# A helical minibinder against a GreA/GreB C-terminal domain protein

The starting design is a 77-residue minibinder that lays its second and third helices against the target, a transcription elongation factor GreA/GreB C-terminal domain-containing protein from Gammaproteobacteria. Every structure and effect on binding described here comes from computation, not experiment.

Target sequence: MENNIALAEPPLLLGERNHPFLRRVAAAAMDRAPEVARLLLEELDRADLVSEAELPDDVVTIDSFVTYQIQSTGAINTIQLVLPPRVDLATMRISIVSGIGAALIGLRTGQRIAWELGHRQQVLNVLRVSRSHDLM

Starting design: SEERRRIRRLIDQVRELFRRLRRNRNMSDEDRAYLRKQLEHLLRFFTRLLENGSDDESDSKLHVYENLVDDIKSYVQ

Co-folded model of the target and the binder:
């Protein structure tokens, strides 16, 4: 029996202060975006928690700039994951409560995840994570 | 071309999502406005892409925007 990559993924890391906040944000989205909210809650439930001071700088969290590669095509994208009120597509600020947000949260540079939403399967390779605009 | 057909399908999907959004009675006015702004941006982007063709910047955004269309489909029944 082969494990699904999404089911056998490496541990996720999140900050102790951000985790309960993200859980509340995901729960609040359950009525309008139940599929994404459930997936995000599942990822949050399996995350290892550390203090914000101990959280490595290359872990994807709120406001992170994430550069990732789509394994099947080689395409490289950079987005900023933000809370829903700060979404701005023109500047590639994408909601953390989204398919891509749920896939990326808590991952570190060098990790990959297989993601399936609906009938689409993607493998995302995290190339770089930044907390600031210095890489933009 | 294959790329043009892909972009046309995305435009059709966005137009259908506008219709669903207009008819959704269980959505707050704030959420409706939020999604409408996103759909408007997506429609302008795909339409411009169909008319003018792609470049490196537009190719990068296309993948992100395709995934966003899929997300919005799940939000708007």
């Amino acid at each position: 029996m082969e494990n699904n990559i999404a089911l056998a993924e490496p541990p996720l890391l999140l900050g102790e202060r951000n985790h309960p906040f993200l859980r509340r944000v995901a729960a609040a989205a359950m009525d309008r975006a139940p599929e994404v909210a459930r997936l995000l809650l599942e990822e949050l439930d399996r995350a290892d928690l550390v203090s914000e001071a101990e959280l490595p700088d290359d872990v994807v969290t709120i406001d992170s700039f994430v550069t990732y590669q789509i394994q099947s095509t080689g395409a490289i994208n950079t987005i900023q994951l933000v809370l829903p009120p700060r979404v701005d597509l023109a500047t590639m600020r994408i909601s953390i409560v989204s398919g891509i947000g749920a896939a990326l949260i808590g991952l570190r540079t060098g990790q990959r995840i297989a993601w399936e939403l609906g009938h689409r399967q993607q493998v995302l390779n995290v190339l770089r994570v930044s907390r600031s605009h210095d890489l933009m | 071309s294959e790329e043009r057909r892909r972009i046309r399908r995305l435009i059709d999907q966005v137009r259908e999502l506008f219709r669903r959004l207009r008819r959704n009675r269980n959505m707050s006015d704030e959420d409706r406005a939020y999604l409408r702004k996103q759909l408007e941006h997506l429609l302008r982007f795909f339409t411009r892409l169909l008319e003018n063709g792609s470049d490196d910047e537009s190719d990068s955004k296309l993948h992100v925007y395709e995934n966003l269309v899929d997300d919005i489909k799940s939000y708007v029944q």

The two helices converge on Leu89, in a target loop, and surround it with binder Gln38, His41, Leu42, Tyr65 and Leu68. Nearby, binder Lys61 rests on target Met92, and binder Val64 sits among target Asn77, Ile79, Met92 and Ile94. Polar contacts flank this center: binder Ser60 and Asp71 form hydrogen bonds to the target backbone, and binder Asp31 forms a salt bridge with target Arg32.

Each round makes substitutions in the current lead, the best binder up to that point, and is judged against it.

## The Leu89 loop and the face of helix 3

Round 1 changes Asn67 to Met and Leu68 to Asp, and the modeled complex suggests that binding loosens greatly. Before the change, Asn67 forms a hydrogen bond with target Gln122 and Leu68 leans on target Leu89. Afterward the binder cannot be placed reliably, so its contacts are unknown. Burying a carboxylate beside a leucine is a plausible cause, but the two substitutions cannot be separated, and neither is kept.

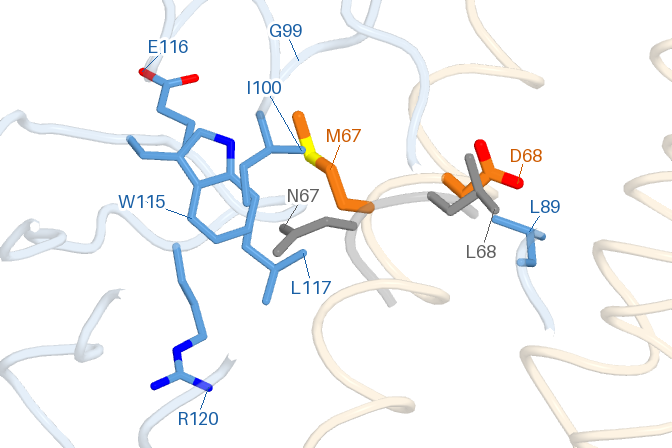
Asn67 to Met and Leu68 to Asp, with old side chains in gray, new ones in orange, and target residues including Leu89, Trp115 and Leu117 in blue. Here and below, any dashes link polar atoms that lie close in one sampled model; only those that persist from model to model count as bonds in the text.

In round 2, the predicted effect of His41 to Tyr and Lys61 to Arg is an improvement in binding. Tyr41 covers target Leu89 and Ala90, as the histidine does. Arg61 keeps the contact with target Met92 and adds hydrogen bonds to the backbone of target Leu89 and Ala90. A guanidinium group suits a loop's exposed carbonyls, although the larger ring at position 41 may also contribute. This variant becomes the current lead.

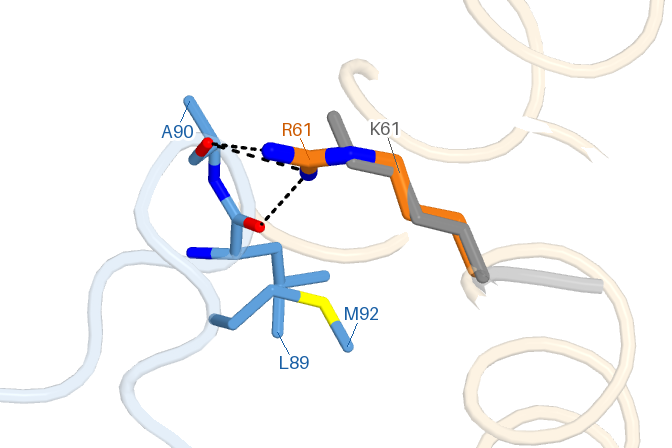
Lys61 to Arg, with target Leu89, Ala90 and Met92.

Under Tyr75 to Leu, in round 3, predicted affinity goes down. In the current lead, the tyrosine lies against target Ala33 and Val36, whereas leucine touches Arg32 and Ala33. It probably gives up the Val36 contact without offering the charged arginine a polar partner. Tyr75 stays.

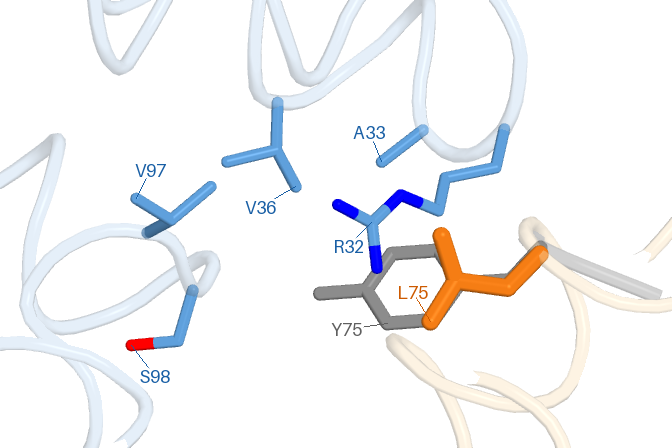
Tyr75 to Leu, near target Arg32, Ala33 and Val36.

The computed outcome of Asn67 to Val, in round 4, is a loss of engagement. Asn67 now rests on target Trp115 and Leu117, and valine does the same. Elsewhere, some peripheral contacts form while binder Tyr75 leaves target Val36. These shifts do not clearly explain the loss, which may reflect the poor fit of a beta-branched residue in a helix. The valine is discarded.

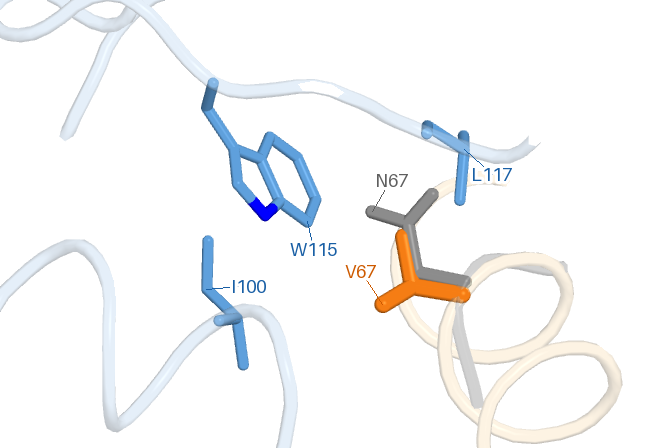
Asn67 to Val, with target Ile100, Trp115 and Leu117.

## The Arg32 patch and the backbone contacts

In round 5, Asp31 to Glu is expected to leave the binder on par with the current lead. The longer acid keeps the salt bridge to target Arg32 but no longer packs against it. Other changes run both ways: binder Gln38 reaches target Val87, for example, while binder Arg61 loses its bond to target Leu89. Charge seems to matter more than length here, and Asp31 is retained.

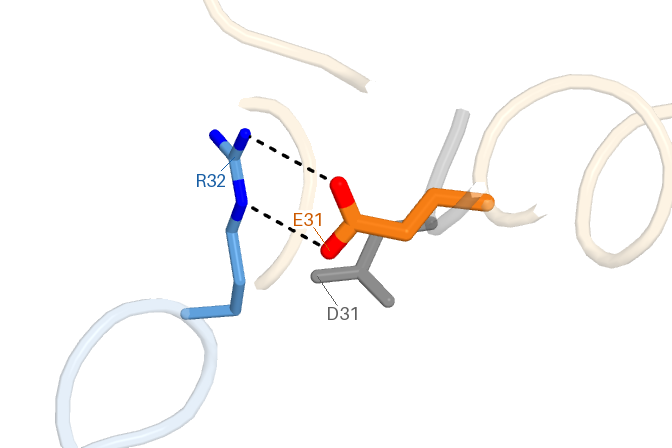
Binder Asp31 to Glu, beside target Arg32.

Round 6 pairs Arg61 to Asn with Asn67 to Glu, and the modeled complex points to much looser binding. Asn61 still touches target Met92 but makes no bonds to the loop backbone, presumably because it is too short. Glu67 keeps target Leu117 and loses Trp115. Either loss could contribute, judging from this round alone, and the pair is dropped.

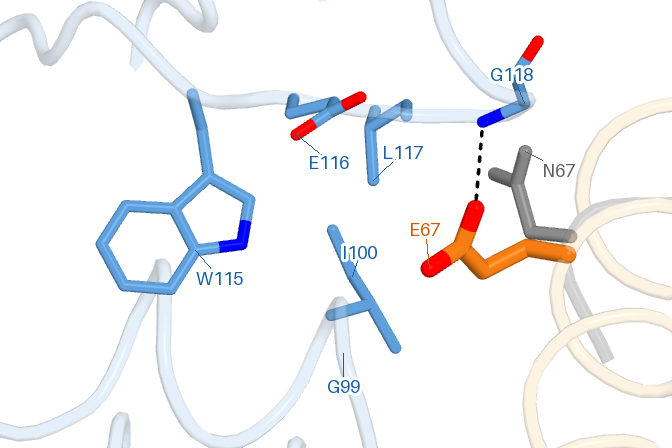
Asn67 to Glu, near target Ile100, Trp115 and Leu117.

In round 7, the predicted effect of Arg61 to Tyr and Asp71 to Arg is a large reduction in binding. Both original residues bond to the target backbone, Arg61 at Leu89 and Ala90 and Asp71 at Gly99, with Asp71 also touching target Ser98. The variant has no dependable placement on the target. Replacing two polar anchors at once may be responsible, and the current lead stands.

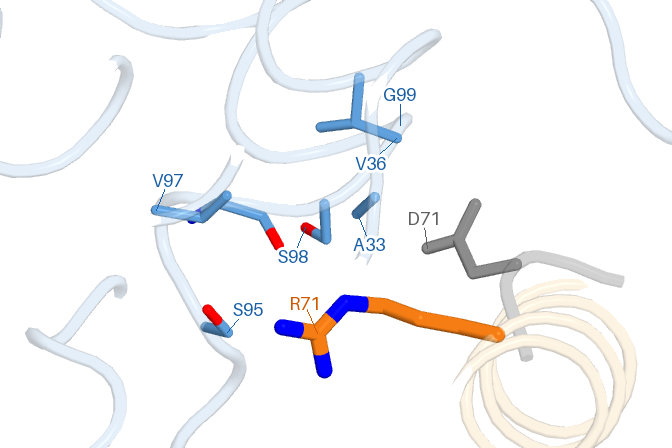
Asp71 to Arg, near target Val97, Ser98 and Gly99.

## The aromatic positions

Under Tyr34 to Phe and His63 to Gln, in round 8, computed affinity holds steady. Phe34 lies on target Pro84 and Val87 just as the tyrosine does, which suggests that the ring matters more than its hydroxyl. Position 63 trades a contact with target Ala75 for one with Ile70. Neither substitution is carried forward.

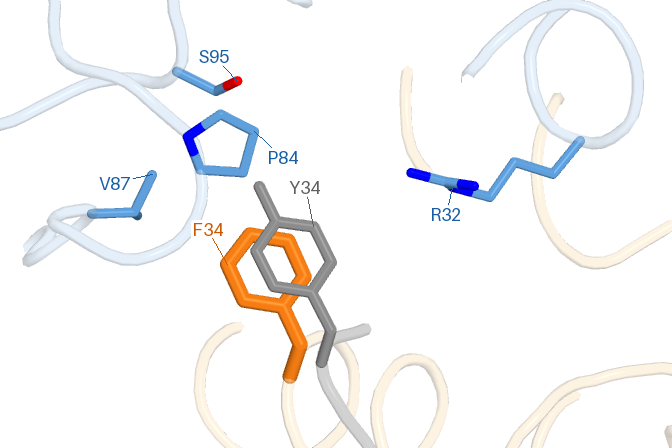
Tyr34 to Phe, near target Arg32, Pro84 and Val87.

The predicted outcome of Tyr41 to Lys, in round 9, is weaker engagement. The ring covers target Leu89 and Ala90, whereas lysine finds no lasting partner. Helix 2 appears to shift: binder Phe45 takes up those contacts, binder Gln38 and Leu42 leave target Leu89, and binder Tyr34 leaves target Pro84. A flexible, charged chain is probably a poor cover for this nonpolar spot, so Tyr41 stays.

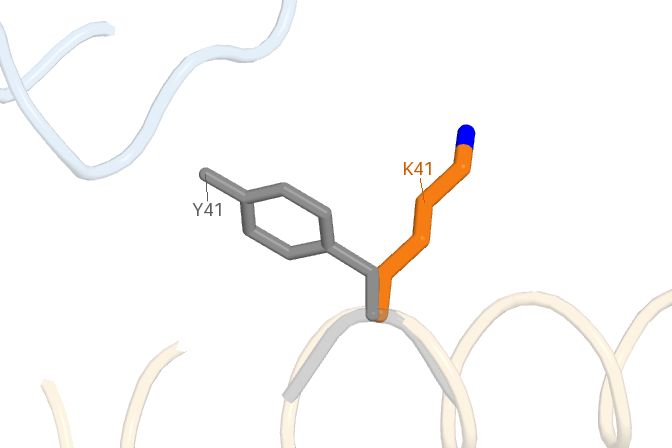
Tyr41 to Lys, with the old binder superimposed on the new pose.

In round 10, Tyr75 to Glu is expected to make the binder superior to the current lead. Glutamate gives up target Val36 but keeps Ala33, and it now lies along target Arg32 and forms a salt bridge with it. Leucine touches the same two residues and fares worse than tyrosine, so the complementary charge is the likely source of the gain. Glu75 joins Tyr41 and Arg61 in the current lead.

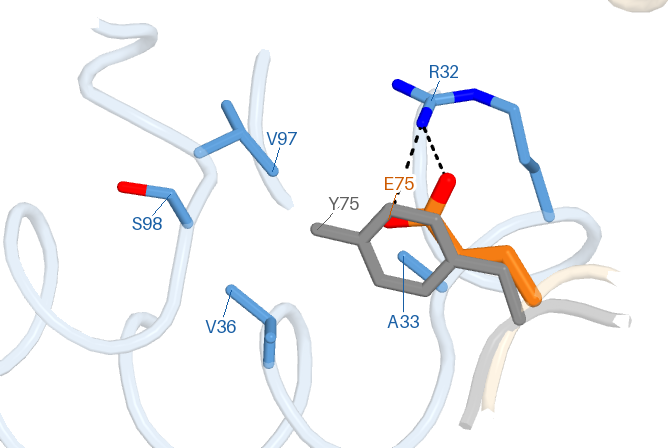
Tyr75 to Glu, near target Arg32, Ala33 and Val36.

## The loop and its neighboring strands

Round 11 changes Arg61 to Val, and the modeled complex indicates far looser binding. Valine retains target Met92 but has no side-chain donor for the backbone of target Leu89 and Ala90. Binder Ser60 also loses its bond to target Asn77, and binder Val64 loses target Ile79. This single substitution suggests that the arginine's hydrogen bonds help seat the surrounding stretch of helix 3. Arg61 remains.

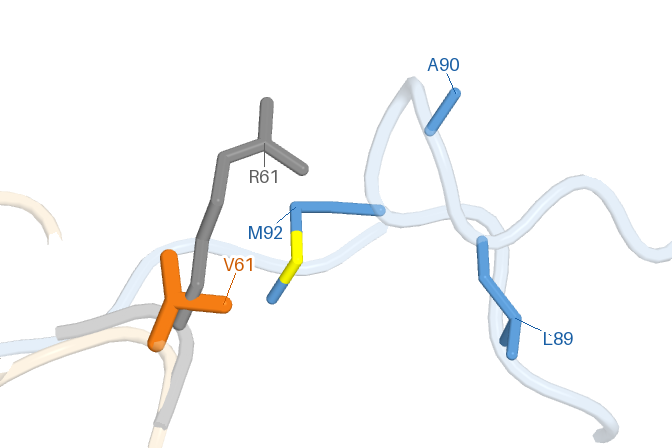
Arg61 to Val, with target Leu89, Ala90 and Met92.

In round 12, the computed effect of Leu49 to Met and Asn67 to Glu on binding is neutral. Neither residue at position 49 makes persistent contact with the target. Glu67 again keeps target Leu117 without Trp115, and binder Arg61 loses its bond to target Leu89. Glutamate thus appears tolerable at position 67, which points to Arg61 to Asn as the main cost in round 6. The current lead is unchanged.

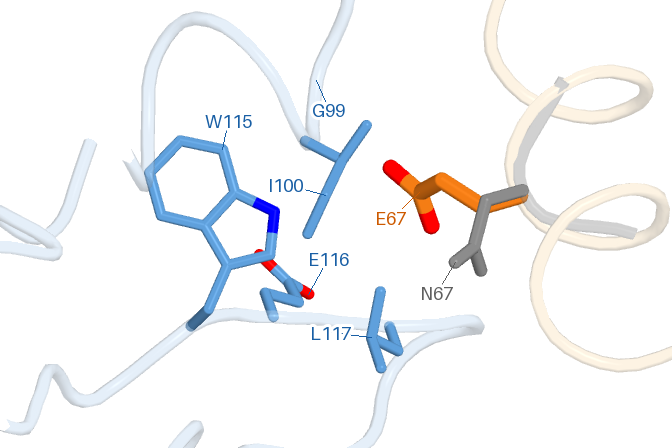
Asn67 to Glu, near target Gly99, Trp115 and Leu117.

Under Gln38 to Val, in round 13, predicted affinity falls. Glutamine extends to lie against target Leu89, but the shorter valine only grazes it, and binder Tyr34 loses target Pro84. Reach apparently counts for more than hydrophobicity at this position, and Gln38 is kept.

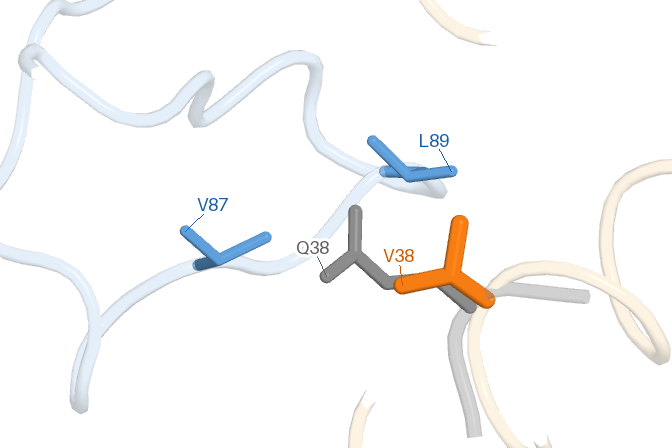
Gln38 to Val, with target Val87 and Leu89.

The modeled outcome of Val64 to Gly with Asn67 to Trp, in round 14, is a large loss of engagement. Tryptophan spreads beyond target Trp115 and Leu117 to Ile100, Gln122 and Leu124. Glycine, however, vacates the valine's place among target Asn77, Ile79, Met92 and Ile94, and merely brushes target Tyr68 and Asn77. A central cavity and a less stable helix are plausible causes, though the bulky tryptophan may share the blame. Both substitutions are set aside.

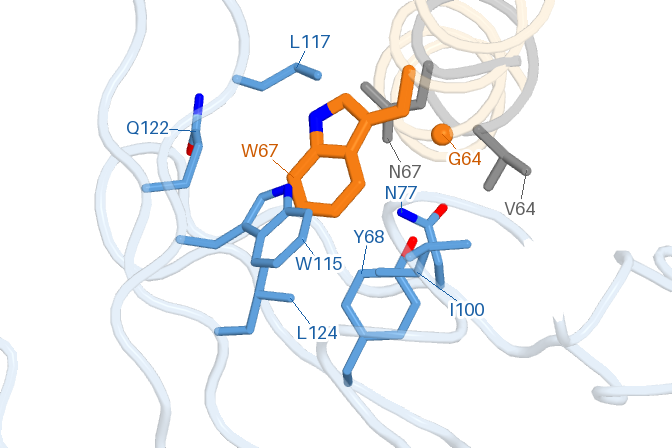
Val64 to Gly and Asn67 to Trp, near target Tyr68, Asn77, Trp115 and Leu117.

## The rim and center of the interface

In round 15, Glu75 to Arg is expected to make the binder inferior to the current lead. The contact with target Ala33 survives, but the salt bridge gives way to a positive charge close to target Arg32. The likely repulsion supports the electrostatic reading of round 10, and Glu75 stays.

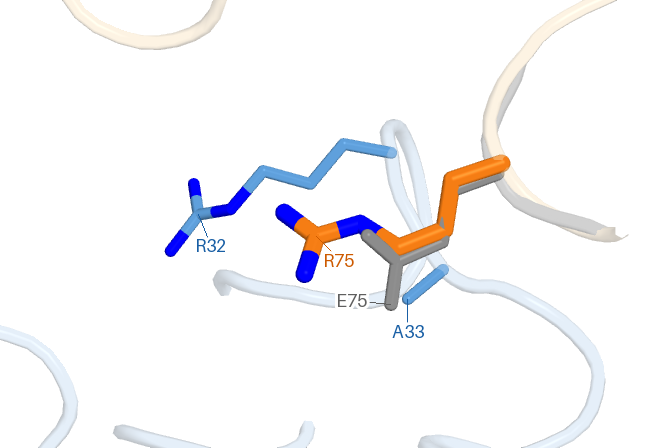
Glu75 to Arg, with target Arg32 and Ala33.

Round 16 changes Leu42 to Ile, and the modeled complex suggests essentially unchanged binding. Both isomers rest on target Leu89, while binder Asn67 exchanges target Trp115 for Ile100. Either aliphatic shape seems adequate here, and the current lead keeps its leucine.

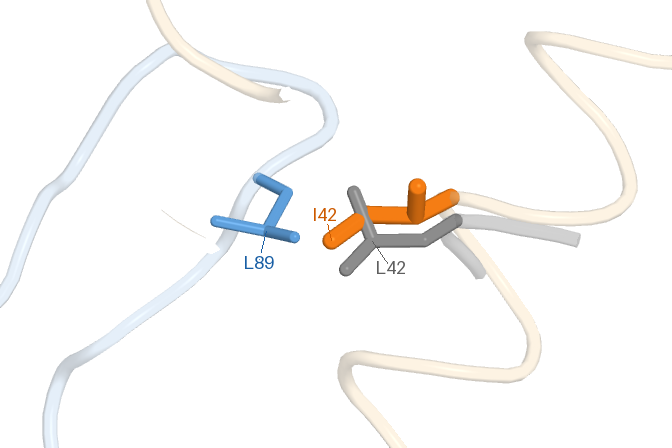
Leu42 to Ile, beside target Leu89.

In round 17, the predicted effect of Tyr65 to Arg is a steep reduction in binding. Tyrosine both presses against target Leu89 and Met92 and bonds to the Leu89 backbone, whereas arginine scarcely meets either residue. Binder Arg61 also loses its bonds to the loop, and binder Ser60 its bond to target Asn77. The rigid ring probably supports these neighboring contacts in a way that a flexible cation cannot. Tyr65 is retained.

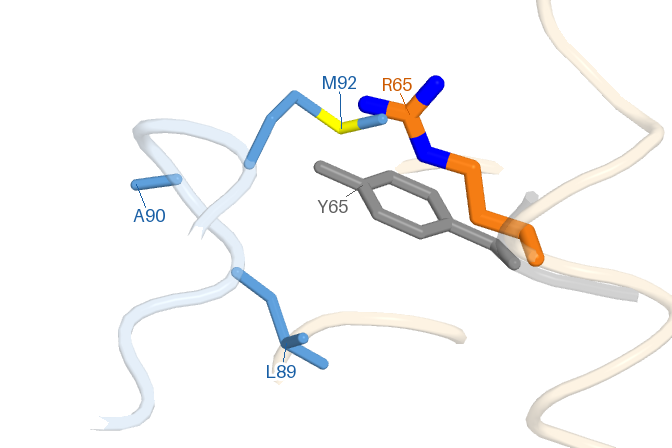
Tyr65 to Arg, with target Leu89, Ala90 and Met92.

Under Ser60 to His, in round 18, computed affinity stays about level. Serine forms hydrogen bonds with target Asn77 and the backbone of Ile76, while histidine makes only glancing contact with them. The contacts do not explain this tolerance, although bonds at an interface edge may be worth little in competition with water. The substitution is not adopted.

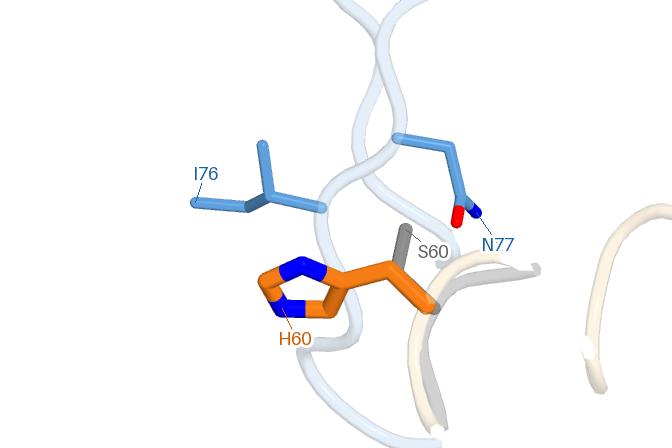
Ser60 to His, with target Ile76 and Asn77.

## The interface as a whole

The best design overall is the one from round 10, carrying His41 to Tyr, Lys61 to Arg and Tyr75 to Glu. It is predicted to bind far better than the starting design, and its interface is modeled with confidence.

Final design: SEERRRIRRLIDQVRELFRRLRRNRNMSDEDRAYLRKQLEYLLRFFTRLLENGSDDESDSRLHVYENLVDDIKSEVQ

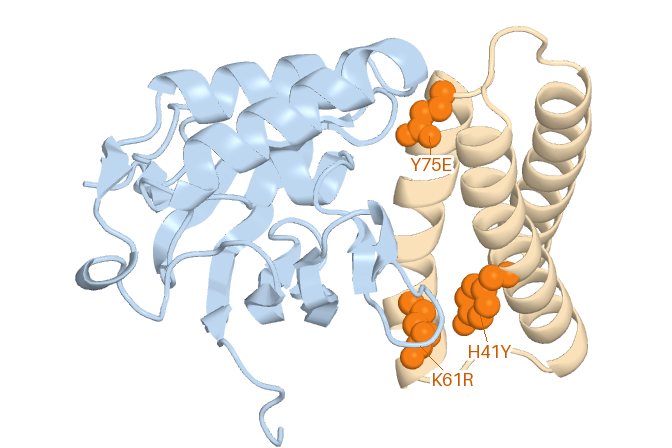
The final complex, with the target in pale blue, the binder in pale orange, and side chains that differ from the start as orange spheres.

The predictions favor a binder that both encloses the target's Leu89 loop and bonds to its backbone. On helix 3, this calls for a long hydrogen-bond donor, arginine, at position 61 and a tyrosine at 65. Nonpolar side chains at 64 and 68 fill the center, although each was replaced only alongside another substitution. On helix 2, the favored arrangement is an aromatic ring at 41, a side chain with glutamine's reach at 38, leucine or isoleucine at 42, and tyrosine or phenylalanine at 34.

At the rim, the predictions favor acids at binder positions 31 and 75 to pair with target Arg32, with binder Asp71 left in place against target Gly99. Binder positions 49, 60 and 63 tolerate the substitutions tried, and 67 appears to accept glutamate but not valine. The changes to avoid are shortening the side chains that reach the loop, replacing its aromatic partners with flexible cations, placing a positive charge beside target Arg32 and, less certainly, hollowing out or charging the nonpolar center.